# A minibinder for a Fructilactobacillus CSD domain-containing protein

Target sequence: MEGKIKSYDNSRGFGYIVDPEGNDVFMHITGIISGTPKAIQVGDVVKFVKAKGEQGFQAAKIELAR

Starting binder: SRYDRETLRLLREVDALVIEWLAERGVEYPGLGPSEEGLERDYHILSGTTAILVAQDPENPIVKRIARTFERARRAWRARQ

All structures and binding changes described here were predicted by computation, not observed in experiments.

## Binder helix 2 and the preceding loop

The first mutant changed binder Pro30 to Ala and Ile52 to Leu, and the prediction was flat: binding about matched the starting design, which remained the incumbent, or best design so far. Pro30, in the loop, had grazed target Ser11, while Ile52, in helix 2, had rested against target Gln58 and Ala60. Neither replacement could be placed reliably, so contacts could not explain the tie.

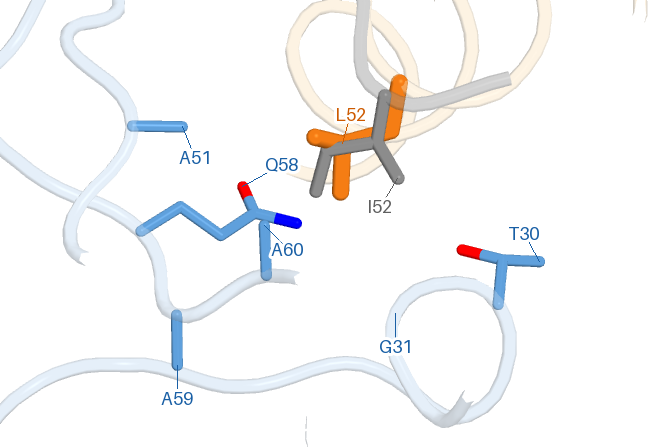
Binder Ile52 to Leu near target Gln58 and Ala60, with the old side chain gray, the new one orange and target residues blue. Only one of the repeated predictions is pictured each time, with dashes for its possible hydrogen bonds; only those that persist from model to model count as bonds in the text.

His44 to Arg on the binder left predicted binding level with the incumbent and was not kept. In helix 2, the histidine had packed against target Gln55 and hydrogen-bonded to it. Arginine can do both, but its position here was uncertain.

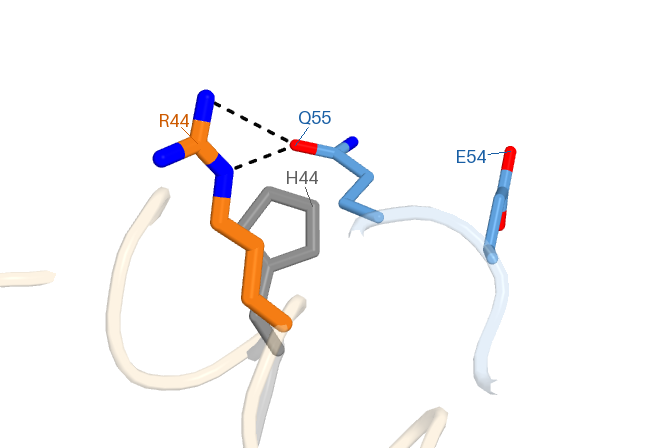
Binder His44 to Arg, with target Glu54 and Gln55.

As for Gly38 to Arg, the binder ended up with far better predicted binding, and this mutant became the incumbent. The loop glycine had no stable target contact, and the arginine lay near target Arg12, a pairing of like charges that hardly explained the gain. Elsewhere, binder Val27 gained packing against target Ile29, binder Ser47 hydrogen-bonded to target Glu54, and binder Ile45 replaced Leu32 and Arg41 against target Phe14. Removing a flexible glycine may have settled the loop into a better fit.

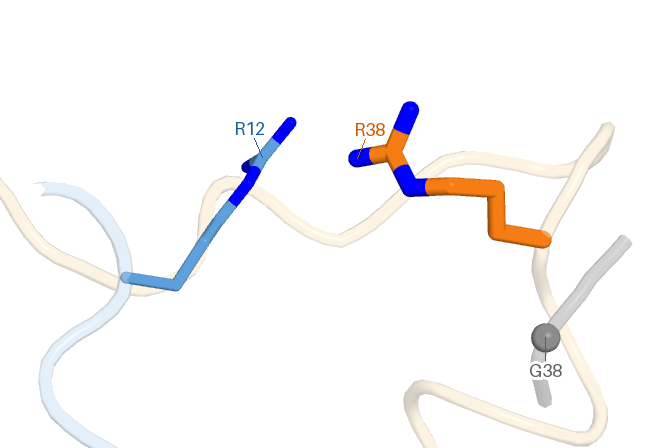
Binder Gly38 to Arg, with target Arg12.

## Around target Thr30

With binder Leu22 to Glu and Arg74 to Gln, modelled binding came out far weaker than the incumbent's, and both edits were dropped. Leu22, in helix 1, had leaned on target Thr30, and Arg74, in helix 3, had formed a salt bridge with target Glu54. Neither new side chain had a dependable position. Either charging a hydrophobic contact or neutralizing the bridge could have done the damage.

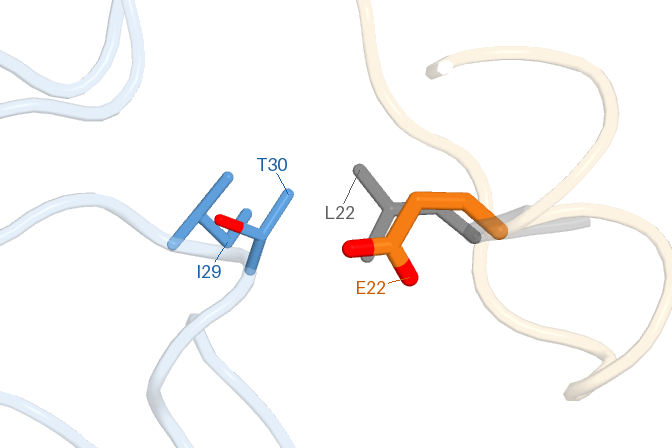
Binder Leu22 to Glu, with target Ile29 and Thr30.

Following Gln56 to Tyr in binder helix 2, the target was predicted to be bound far worse, so glutamine stayed. Its amide had hydrogen-bonded to the backbone of target Thr30 and Lys61 while nestling against target Gly31, Ala60 and Lys61. Tyrosine touched target Ile33 instead, and the contacts gained alongside binder Arg38 disappeared, although binder Leu32 returned to target Phe14. The bulky ring probably could not reproduce the amide's geometry.

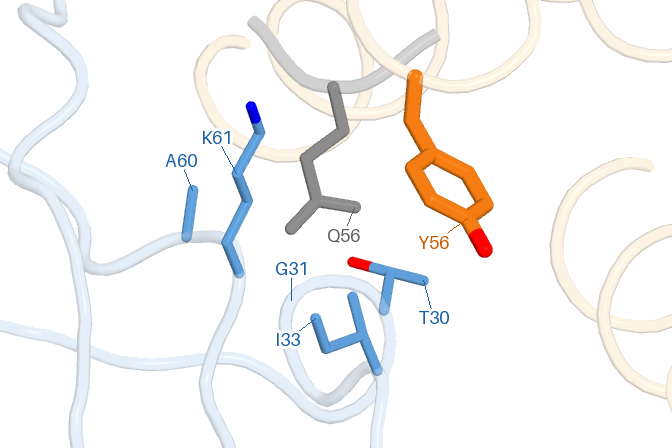
Binder Gln56 to Tyr, with target Thr30, Gly31, Ile33, Ala60 and Lys61.

## Around target Arg12, Glu54 and Gln55

For binder Arg38 to Ile and Tyr43 to Gly, the computed call was binding sharply down, and the incumbent stood. Ile38 made no lasting target contact, and Gly43, in helix 2, lacked the tyrosine's hydrogen bond and packing with target Glu54. Binder Tyr29 and Ser47 also lost hydrogen bonds, and binder Thr49 left target His28. Glycine may have loosened the helix, but the two edits' effects could not be separated.

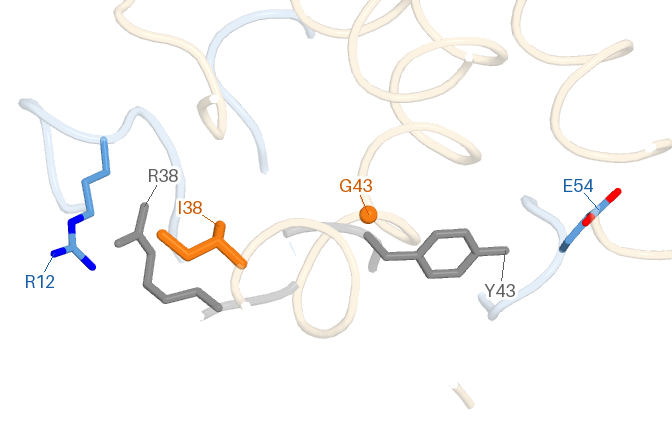
Binder Tyr43 to Gly and Arg38 to Ile, with target Arg12 and Glu54.

Arg41 to Glu and His44 to Arg on binder helix 2 raised predicted binding above the incumbent's, and both were carried forward. Arg41 had only brushed target Phe14, whereas Glu41 formed a salt bridge with target Arg12. Binder Asp42 now bridged to that arginine too, and binder Tyr29 packed against it. Arg44 lay against target Gln55, as histidine had. A better charge match around target Arg12 was a plausible cause, though the edit at 41 was never tried alone.

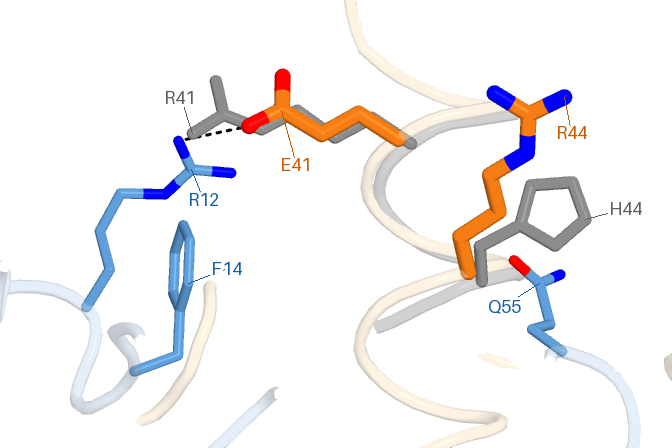
Binder Arg41 to Glu and His44 to Arg, with target Arg12, Phe14 and Gln55.

As for Tyr29 to Trp and Ile45 to Glu, the binder ended up binding far worse in the model, and neither was kept. In the loop, tryptophan still packed against target His28 and Ile29 but lost tyrosine's hydrogen bonds to target His28 and the Arg12 backbone. In helix 2, Glu45 traded packing against target Phe14 and Phe26 for a salt bridge with target Arg12. Binder Arg44 and Ile52 also lost packing. The new bridge apparently could not repay these losses.

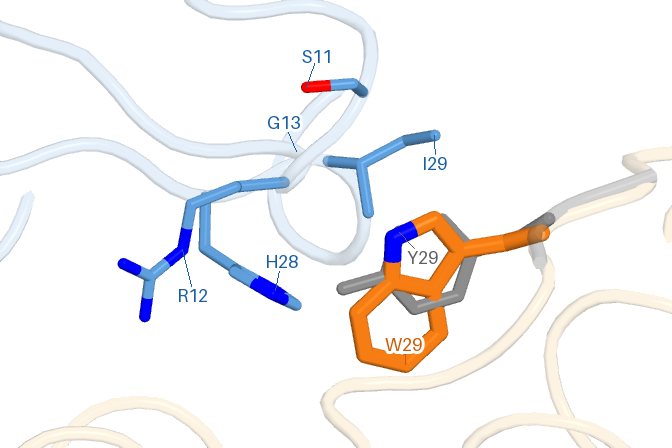
Binder Tyr29 to Trp, with target Arg12, His28 and Ile29.

With Leu32 to Tyr in the binder's loop, predicted binding came out weaker, and leucine stayed. Tyrosine preserved the packing against target Arg12 and Phe14 and added a hydrogen bond to that arginine, but binder Asp42 lost its salt bridge there. The new bond may have displaced a more valuable one.

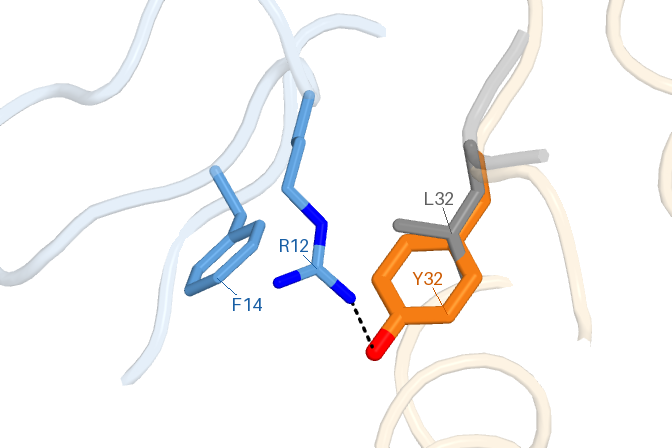
Binder Leu32 to Tyr, with target Arg12 and Phe14.

Following binder Glu28 to Gln and Arg44 to Val, the target was expected to be bound worse than by the incumbent, which was retained. Loop position 28 had no consistent target contact in either form, and valine met target Gln55 as arginine had. The contacts did not explain the decline.

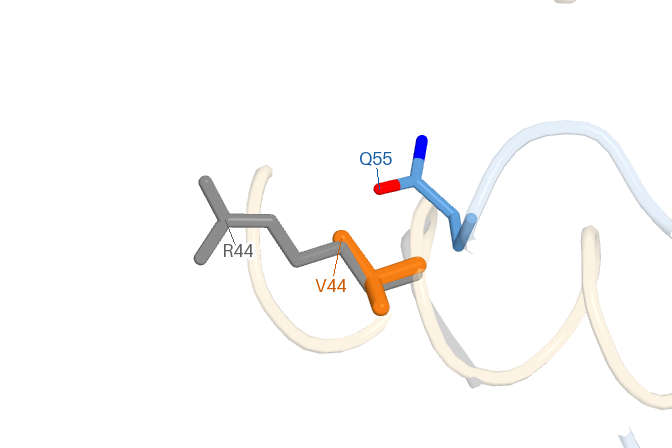
Binder Arg44 to Val, with target Gln55.

## The target's strands and their surroundings

The predicted call for binder Ile52 to Thr was binding far down, so isoleucine remained. In the incumbent it lay against target Phe26, His28, Gln58 and Ala60. Threonine kept only Ala60 and added a hydrogen bond to the backbone of target Ala59. Since leucine had been tolerated in an earlier double mutant, this site seemed to need hydrophobic bulk.

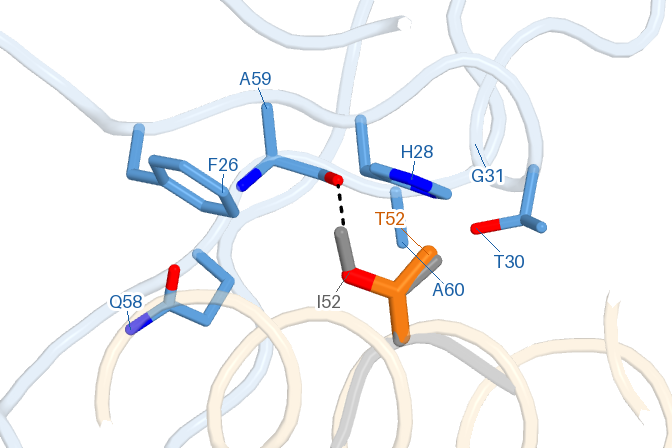
Binder Ile52 to Thr, with target Phe26, His28, Gln58, Ala59 and Ala60.

Leu22 to Arg and Asp42 to Asn on the binder sent computed binding far below the incumbent's and were discarded. Leucine had covered target Thr30, aspartate had paired with target Arg12, and neither replacement could be located with confidence. Both charges had now fared badly at binder position 22, but each came with another edit that removed a salt-bridging charge.

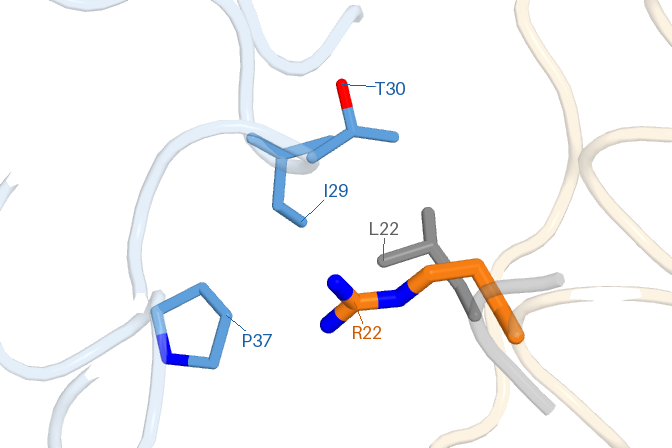
Binder Leu22 to Arg, with target Ile29, Thr30 and Pro37.

As for Glu41 to Ser, the binder was predicted to bind about as well as before, and glutamate stayed. Serine gave up the salt bridge with target Arg12 and found no regular partner. That bridge thus looked dispensable, perhaps because binder Asp42 supplied another. The earlier gain may have owed more to removing binder Arg41 than to adding an acid.

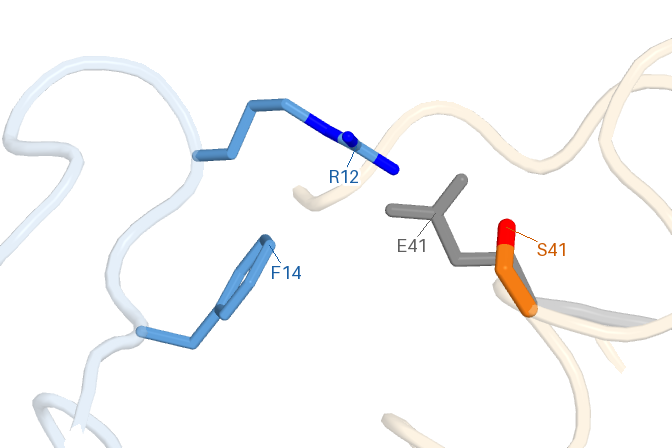
Binder Glu41 to Ser, with target Arg12 and Phe14.

With Thr49 to Ile and Ala55 to Phe in binder helix 2, modelled binding came out stronger, giving a new incumbent. Ile49 kept threonine's contact with target His28 and added target Phe26. Where Ala55 had scarcely reached target Ala51, Phe55 spread across target Val49, Ala51, Ala60 and Lys61. Binder Tyr29, Tyr43 and Ile52 each lost some packing, but the broader hydrophobic coverage probably outweighed this. Neither edit could be credited alone.

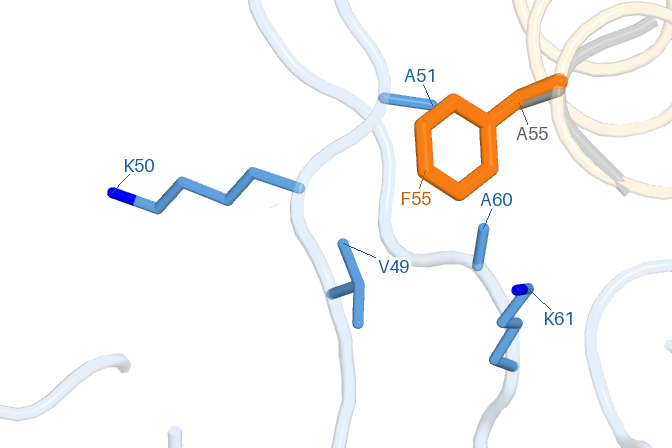
Binder Ala55 to Phe, with target Val49, Ala51, Ala60 and Lys61.

## The target loops bearing Arg12 and Glu54

Following binder Leu32 to Thr and Arg78 to Glu, the target was predicted to be bound about as well as by the incumbent, which stayed. Thr32 only skimmed target Arg12, where leucine had packed, while binder Tyr29 regained packing there. In helix 3, Glu78 replaced a salt bridge to target Glu54 with a like-charge encounter. The tie suggested that this bridge mattered little, unless the edits offset each other.

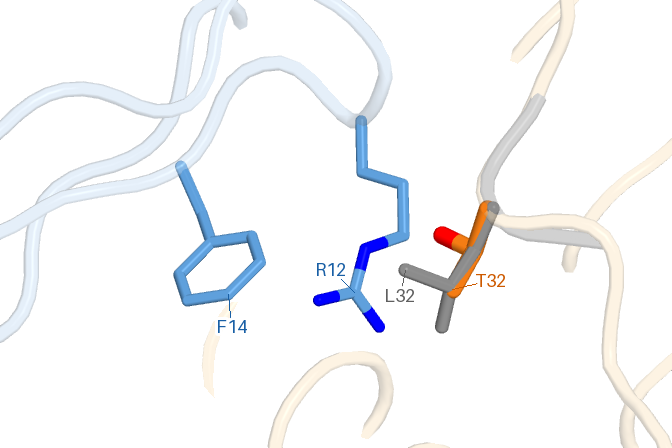
Binder Leu32 to Thr, with target Arg12 and Phe14.

For binder Leu32 to Val and Arg78 to Tyr, the computed call was flat, and neither edit was adopted. Valine also drew back from target Arg12 as binder Tyr29 moved in. Tyr78 exchanged the salt bridge for a hydrogen bond and packing with target Glu54, against which binder Tyr43 also packed. These appeared to be roughly even trades.

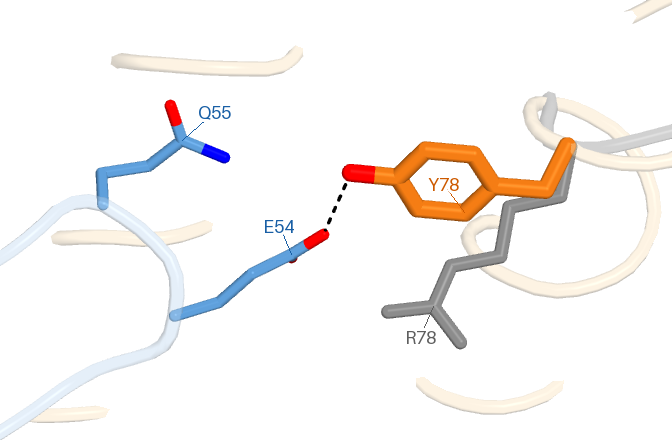
Binder Arg78 to Tyr, with target Glu54 and Gln55.

Tyr43 to His on the binder lifted predicted binding above the incumbent's and was kept. Histidine lost tyrosine's hydrogen bond to target Glu54 and made no persistent contact of its own. Binder Ser47 also let go of target Glu54, and binder Arg44 of target Gln55, while binder Tyr29 and Arg38 gained packing against target Arg12. The local contacts did not explain the improvement, which may have come from a shift in overall fit.

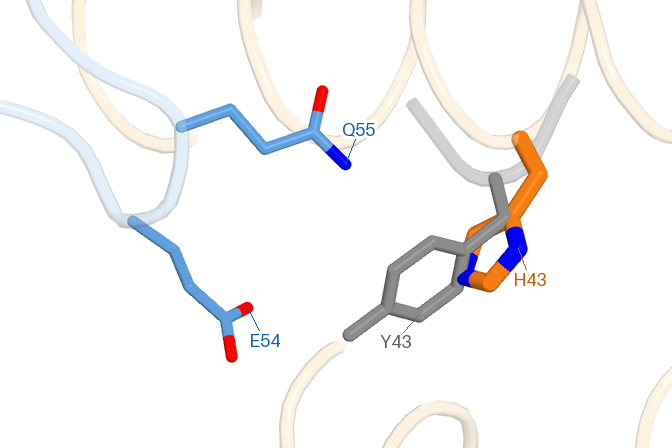
Binder Tyr43 to His, with target Glu54 and Gln55.

## The whole interface

The best design carried Gly38 to Arg, Arg41 to Glu, Tyr43 to His, His44 to Arg, Thr49 to Ile and Ala55 to Phe. It was predicted to bind far better than the start, through a confidently modelled interface.

Final binder: SRYDRETLRLLREVDALVIEWLAERGVEYPGLGPSEERLEEDHRILSGITAILVFQDPENPIVKRIARTFERARRAWRARQ

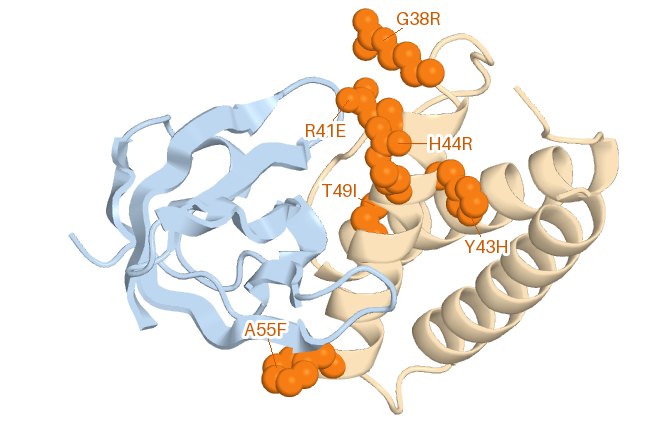
The final complex, with the target pale blue, the binder pale orange and side chains that differ from the start as orange spheres.

The predictions favored a hydrophobic face on binder helix 2: Ile45, Ile49 and Ile52 over the patch formed by target Phe14, Phe26 and His28, and Phe55 over target Val49, Ala51 and Ala60. Binder Trp21, Leu22 and Leu53 surrounded target Thr30. Beside this packing, the predictions favored an amide at binder position 56 to meet the target's backbone, and probably tyrosine at 29 for its hydrogen bonds. Near target Arg12, they favored binder Arg38 over glycine, an acid at 42, and glutamate or serine at 41, although the evidence for 42 was indirect. Histidine was preferred to tyrosine at binder position 43, for unclear reasons.

The predictions disfavored a small polar residue at binder position 52 and tyrosine at 32 or 56. Less certainly, because the edits came in pairs, they argued against charge at 22 or 45, glycine at 43, and removing Arg74 from opposite target Glu54. An added hydrogen bond or salt bridge repeatedly failed to improve predicted binding when it cost existing packing or polar contacts.